# Nanobody variants against a bacterial UPF0033 domain-containing protein

Target sequence: MLLIYLYVKFYFDKVEFTIPSGLLALIRRVDKETGMADIKPDKVLDVRGLKCPMPLVKVRQSLRNMHSGEVLEIVADDITTKSTFAAYLKHSGDELLELDEAGEEIRYYIRKK

Starting nanobody, numbered sequentially along the chain: QVQLVESGGGLVQAGGSLRLSCAASERADSIFVMGWFRQAPGKEREFVAAIYFKIDLTDYADSVKGRFTISRDNNKNTISLQMNSLKPEDTAVYYCAAILEDDDYDDDDQLLHWGQGTQVTVSS

Predicted starting complex, target first:
């Protein structure tokens, strides 16, 4: 497992191209198992099971109640959140730090501007 | 307090079309998102379509994608739902819903403002 992780990480760090979503999920899972915690969130919001518009509504509410520089972790399972959150962050100015897909879950790490 | 007034419901045969409208009492610049939900007999209320006023984005439930179109009317605080190729399973009470820019709730269940609903019945 570790040797596969190191090979895939080294290879994709050296080149720019589209990575299949399944392989990206595997890389991120191995990275979490072998490394230290990447980003420590200040607040966690779970929007799994929610459909448009509720995931974005709850993300907006959480970010409005946070201080500048704080990090929100969001756990989602609706694929439309990728485009919806991207559009909102462009408007709000908050920063997407990381997007992590594993199975049917999507994790976002957003820093409040 | 925002008020939402729906119109356009009715009875239509399968394959037909209807256009729903919803007017909000608030100014357009006070609205974050407006949209439609529906509730069929014996089922939970489900999302249909939404239009975000600030980010110029629309979204649809999979079951209506390609058949329904949500839009804002020239009045800016009115949305419409054009429903084409209607099926009997589209039969429901359709509720207009809104979230304002300055909405601040202590309770997650009170994030949406609701209209009274309009009945859509699609006969086979």
């Amino acid at each position: 497992m570790l040797l596969i992780y190191l090979y895939v990480k080294f290879y994709f760090d050296k080149v720019e191209f589209t990575i299949p979503s399944g392989l990206l999920a595997l890389i991120r899972r191995v990275d979490k198992e072998t490394g230290m915690a990447d980003i420590k969130p200040d607040k966690v919001l779970d929007v799994r099971g929610l459909k448009c518009p509720m995931p974005l509504v709850k993300v907006r509410q959480s970010l409005r109640n946070m201080h500048s520089g704080e990090v929100l972790e969001i756990v989602a399972d609706d694929i439309t959140t990728k485009s919806t959150f991207a559009a909102y962050l462009k408007h709000s100015g908050d920063e997407l730090l990381e997007l992590d897909e594993a199975g049917e879950e999507i994790r976002y790490y957003i820093r409040k501007k | 307090q925002v008020q939402l007034v729906e119109s356009g419901g009715g009875l239509v045969q399968a394959g037909g079309s209807l256009r729903l409208s919803c007017a909000a009492s608030e100014r357009a610049d006070s609205i974050f998102v407006m949209g439609w939900f529906r509730q069929a007999p014996g089922k939970e209320r489900e999302f249909v379509a939404a239009i975000y006023f600030k980010i110029d984005l629309t979204d649809y439930a999979d079951s209506v994608k390609g058949r329904f179109t949500i839009s804002r009317d020239n009045n800016k605080n009115t949305i419409s739902l054009q429903m084409n190729s209607l099926k009997p399973e589209d039969t429901a009470v359709y509720y207009c819903a809104a979230i304002l820019e300055d909405d601040d709730y202590d309770d997650d269940d009170q994030l949406l403002h609701w209209g009274q609903g309009t009945q859509v019945t699609v006969s086979s």

All structures and effects described here come from computational prediction rather than measurement.

## CDR2 beside the target's C52 loop

D59N, in CDR2 of the binder, is predicted to raise affinity. Both aspartate and asparagine pack against C52 in a loop of the target, so the contacts do not explain the gain. One possibility is that a neutral amide is easier to bury there than a charged carboxylate. N59 enters the working design.

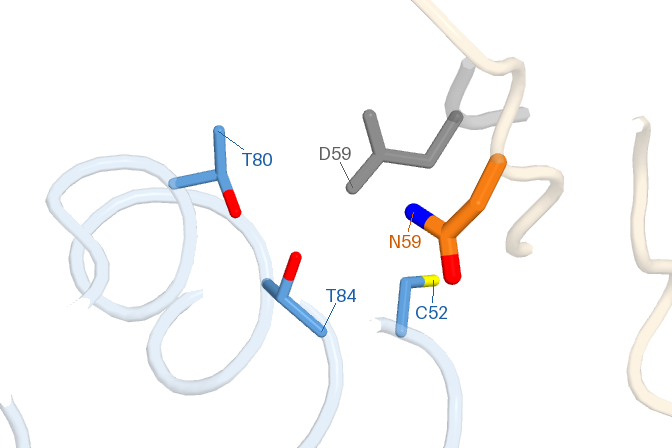
D59N near target C52, T80 and T84, with the old side chain in gray, the new one in orange and target residues in blue. Here and below, any dashes link polar atoms that lie close in one sampled model; only those that persist from model to model count as bonds in the text.

## CDR3 along the helical face from target M54 to Q61

Applied to the working design, D103G is predicted to be detrimental to binding. This CDR3 position only grazes target Q61, whether it holds aspartate or glycine. The cost may instead come from glycine's backbone freedom, which could leave the loop less ready to bind. D103 is retained.

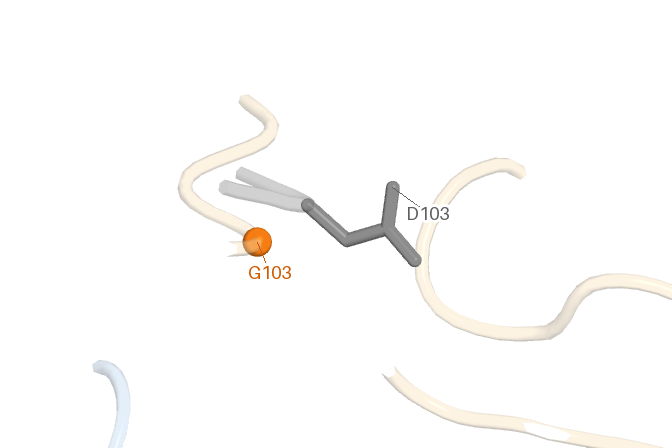
D103G, with no target residue close enough to be drawn.

D108V is classed as neutral for predicted affinity. In CDR3, D108 packs on target M54 and forms a salt bridge with target K58. Valine keeps the packing but gives up the charge pair, while binder D106 gains a backbone hydrogen bond to K58, which may compensate. The working design keeps D108.

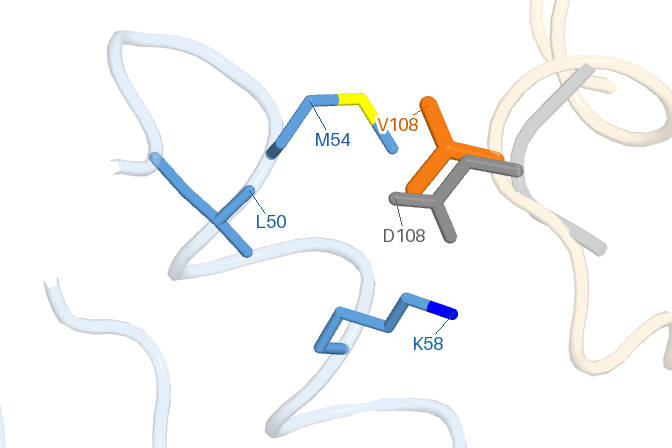
D108V with target L50, M54 and K58.

The Y105W variant looks like a large step backward in the prediction. The original CDR3 tyrosine makes a backbone hydrogen bond to target Q61; with tryptophan, the binder cannot be placed on the target with confidence. The larger indole may not fit against the helix, though no reliable structure is available to show this. Y105 stays.

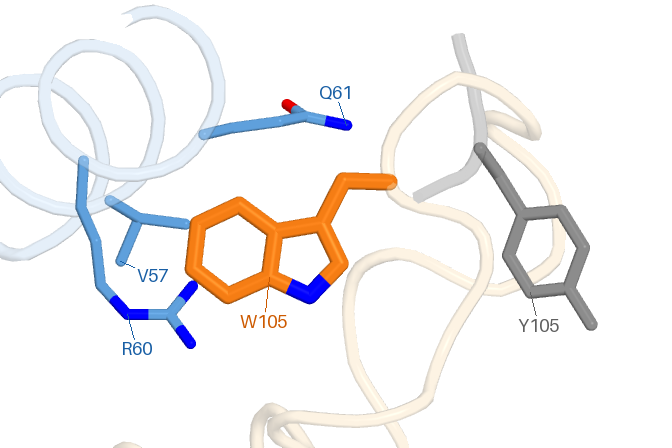
Y105W, with the variant laid onto the earlier design's pose beside target V57, R60 and Q61.

L111N leaves predicted affinity about unchanged. This CDR3 leucine only brushes target M54, K58 and Q61, and asparagine makes no consistent contact. Nearby, binder Y105 gains packing on target V57 and binder D106 a backbone hydrogen bond to K58, while the D108–K58 salt bridge and the packing of binder L112 on M54 disappear. The loop appears to trade contacts evenly, and the edit is not kept.

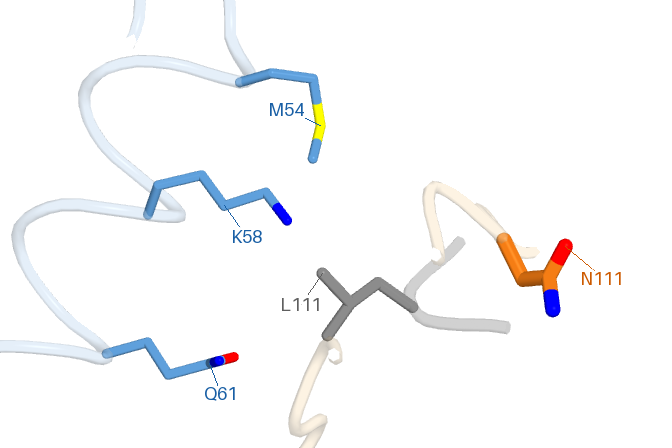
L111N with target M54, K58 and Q61.

Y105F is predicted to be neutral for binding. Phenylalanine preserves the backbone hydrogen bond to target Q61 and packs on target M54, V57 and Q61, but binder D108 loses its salt bridge and binder L112 its contact with M54. Taken with the tryptophan result, this suggests that ring size matters more here than the hydroxyl. The working design retains tyrosine.

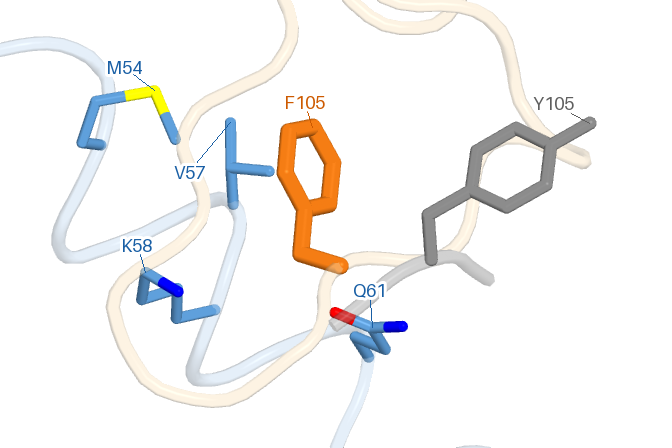
Y105F with target M54, V57, K58 and Q61.

## CDR2 and CDR3 around the target's helices and P53

L57I, in CDR2, is classed as affinity-neutral in the prediction. Leucine and its isomer both rest on the target's helical residues T84 and A87. Binder I55 gains packing on target A87 and binder Y105 on Q61, whereas binder F47 loses target P53 and binder L112 loses M54. Moving the branch point at constant size seems to offer no net benefit, and L57 remains for now.

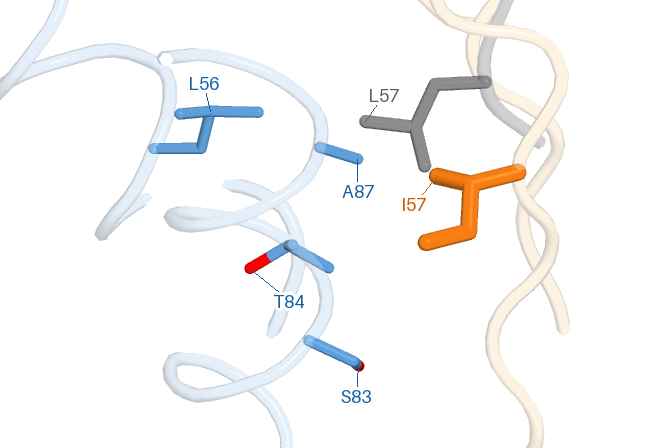
L57I with target L56, S83, T84 and A87.

The D106Y variant looks like a step backward for predicted binding. This CDR3 aspartate lies only marginally against target K58, and tyrosine finds no stable contact. So slight a contact says little about the cause, but the edit may remove a useful negative charge near the lysine or disturb the loop's shape. D106 is kept.

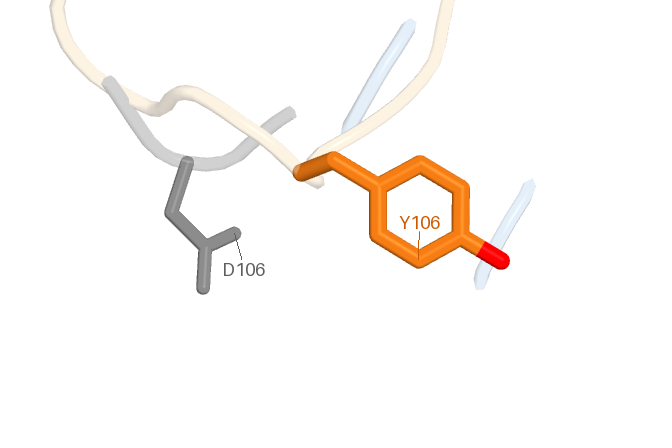
D106Y, with the old binder laid onto the new pose and no target residue close enough to be drawn.

Y52V sharply lowers predicted affinity. The CDR2 tyrosine packs on target P53 and L56, where a loop meets a helix, and the valine variant has no dependable binding pose. Aromatic rings stack well against proline, and valine, although hydrophobic, is probably too short to cover this patch. The edit is discarded.

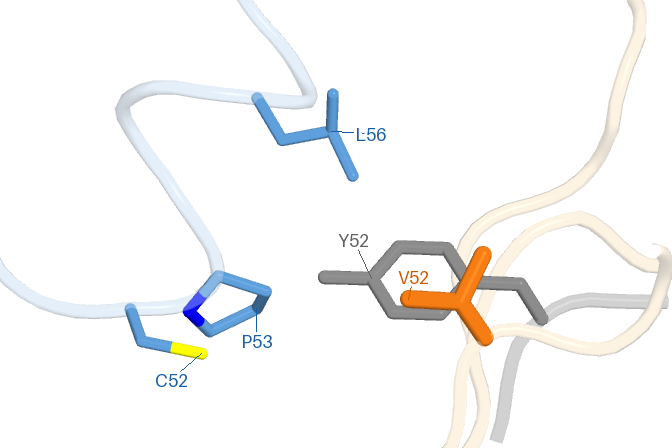
Y52V with target C52, P53 and L56.

## CDR3 facing target V57 and R60

I99N is predicted to be strongly beneficial for binding. Isoleucine at this CDR3 position packs on target V57; asparagine keeps that contact and adds a hydrogen bond to target R60. The binder's framework F37 also gains packing on target P53, and binder L111 on M54. A compact, neutral amide plausibly suits a spot bordered by both a nonpolar side chain and an arginine. N99 joins N59 in the working design.

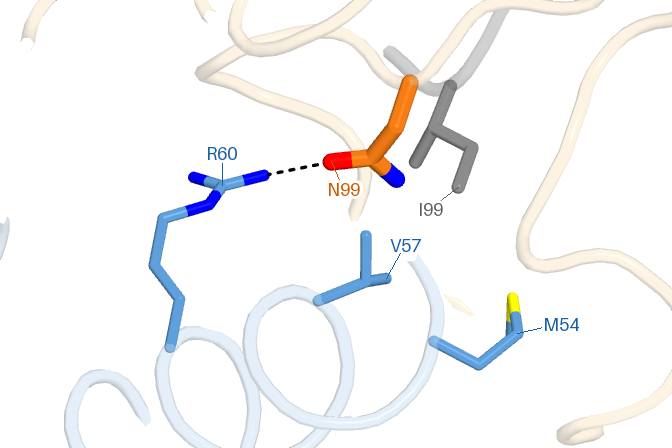
I99N with target M54, V57 and R60.

N99D is classed as reducing predicted affinity. Aspartate still packs on target V57 and replaces the hydrogen bond to target R60 with a salt bridge. That pairing looks attractive, but stripping water from a carboxylate next to valine may cost more than the bridge returns. N99 stays.

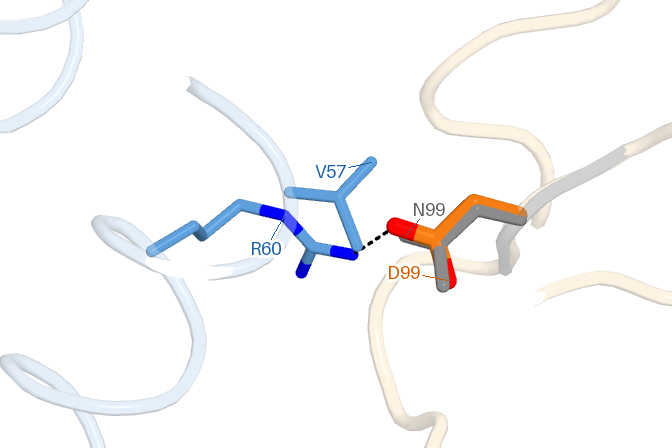
N99D with target V57 and R60.

The L111Y variant looks roughly level with the working design in the prediction. Binder L111 now packs on target M54 and K58, and tyrosine extends this to target V57. Since neither asparagine nor tyrosine shifts the outcome, the position appears tolerant of both size and polarity. Leucine is retained.

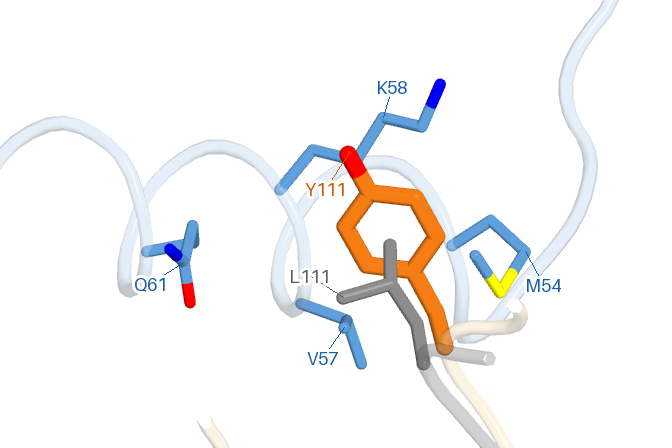
L111Y with target M54, V57, K58 and Q61.

## CDR2 and CDR1 around target P53 and T84

Y52Q greatly lowers predicted affinity. Glutamine still reaches target L56 but loses the tyrosine's packing on target P53, and binder I55 no longer packs on target Y88. Neither a short nonpolar side chain nor a flexible polar one replaces the tyrosine, which points to a need for its broad ring. Y52 stays.

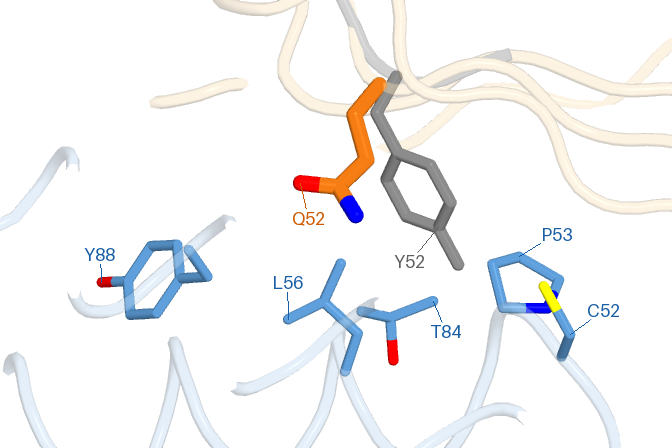
Y52Q with target C52, P53, L56, T84 and Y88.

L57V is predicted to be beneficial for binding. The binder's leucine packs on target T84, whereas valine only skims T84 and A87, so added contact does not account for the gain. Because the equally β-branched isoleucine was neutral, smaller size is the likelier cause, perhaps letting CDR2 settle more comfortably against the helix. The working design now carries L57V/D59N/I99N.

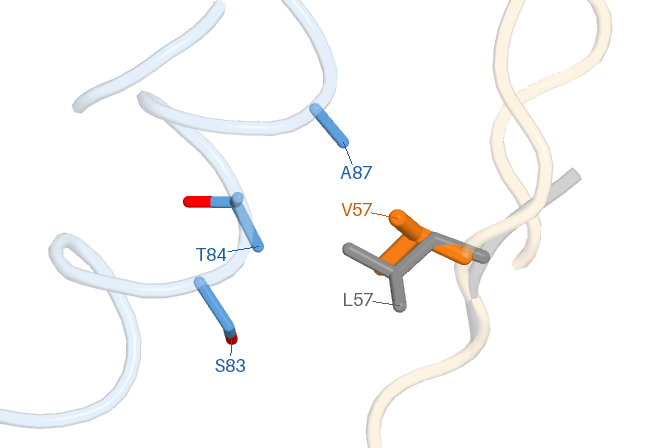
L57V with target S83, T84 and A87.

V33W, in CDR1, is classed as strongly affinity-reducing in the prediction. Valine and tryptophan both pack on target P53. Binder D108 loses its packing on target K58, while binder N99 regains a hydrogen bond to target R60 that the working design no longer shows. These shifts hardly explain so large a loss; the indole may crowd a space suited to valine. V33 is kept.

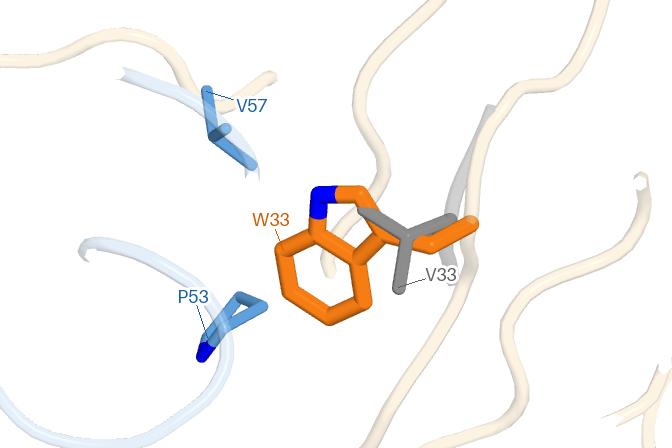
V33W with target P53 and V57.

## CDR3 and CDR1 around target R60

The L100R variant looks like an even trade for predicted binding. Both residues hydrogen-bond to target R60 through the CDR3 backbone. An interaction that does not use the side chain would explain why even a positive charge is tolerated at this position. L100 remains.

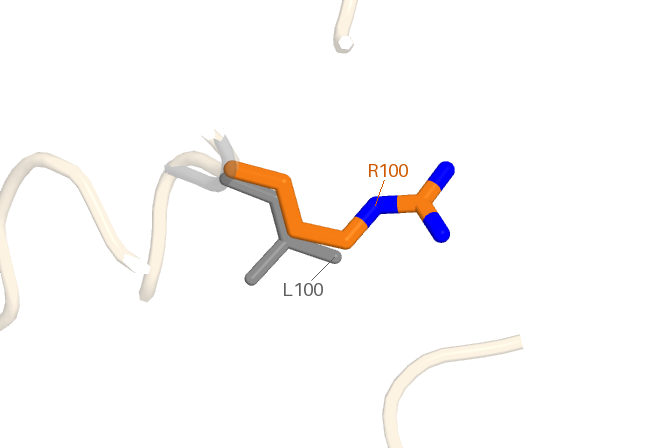
L100R, with no target residue close enough to be drawn.

N99E lowers predicted affinity. In the working design, N99 packs on target V57; glutamate does so too and adds a salt bridge to target R60. Binder Y52 and N59 gain contacts with target T84, and binder L111 with K58, but packing is lost between binder F32 and target V57, binder K54 and target H91, and binder D108 and target K58. Both acids thus reach R60 yet trail asparagine, consistent with a penalty for burying charge here. N99 is retained.

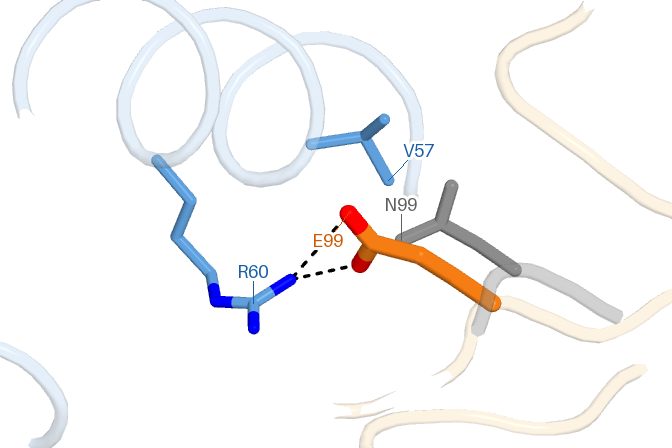
N99E with target V57 and R60.

F32Y is predicted to be detrimental to binding. The CDR1 phenylalanine packs among target L56, V57, R60 and Y88, while tyrosine keeps only L56 and R60. Binder K54 also loses target H91, although binder L111 gains target K58. The added hydroxyl probably fits poorly in this largely nonpolar site and displaces the ring. F32 stays.

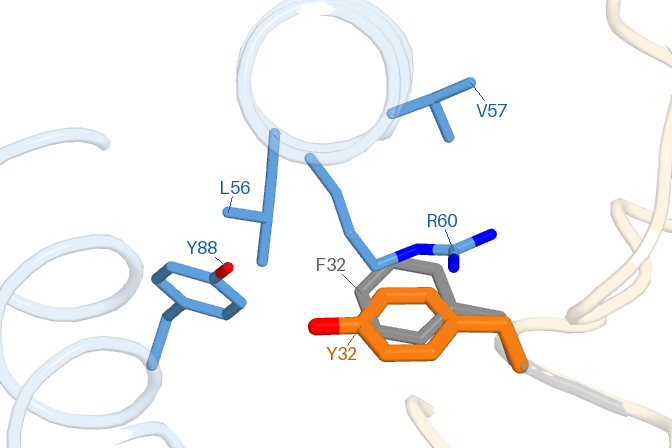
F32Y with target L56, V57, R60 and Y88.

## The complete interface

The best design overall is L57V/D59N/I99N. It is predicted to bind far better than the starting nanobody, and its interface is modelled with confidence.

Final sequence: QVQLVESGGGLVQAGGSLRLSCAASERADSIFVMGWFRQAPGKEREFVAAIYFKIDVTNYADSVKGRFTISRDNNKNTISLQMNSLKPEDTAVYYCAANLEDDDYDDDDQLLHWGQGTQVTVSS

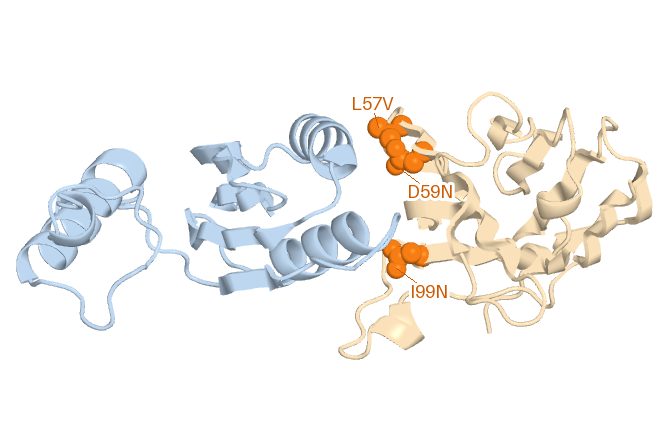
The final complex, with the target in pale blue, the binder in pale orange and side chains that differ from the start as orange spheres.

The predictions favor close-fitting nonpolar cover over the target's C52, P53, L56, V57 and Y88. On the binder, this means phenylalanine at 32, the tyrosine ring at 52 and a small residue such as valine at 33. Framework F37 and F47 complete the cover of the target loop, while I55 packs on target A87, Y88 and H91, although these positions were not varied. Next to target T84, binder position 57 does best with the smaller valine.

Neutral amides are favored at binder positions 59 and 99, beside target C52 and V57 respectively. Asparagine at 99 gives the largest predicted gain, although its hydrogen bond to R60 is absent from the final model and may not be the whole reason.

The target's polar helical face, comprising R60, Q61, R64 and N65, is met by CDR3, largely through backbone hydrogen bonds from L100, E101, D103 and Y105. Binder D104 adds hydrogen bonds, and E101 and D108 form salt bridges with target R60 and K58. Aspartates at 103 and 106 are worth keeping, position 105 accepts tyrosine or phenylalanine, and positions 100, 108 and 111 tolerate the replacements tried.

The predictions disfavor tryptophan at binder positions 33 and 105, loss of the ring at 52, a hydroxyl on the ring at 32, glycine at 103 and tyrosine at 106. They also disfavor replacing N99 with an acid, even though it forms a salt bridge with the target.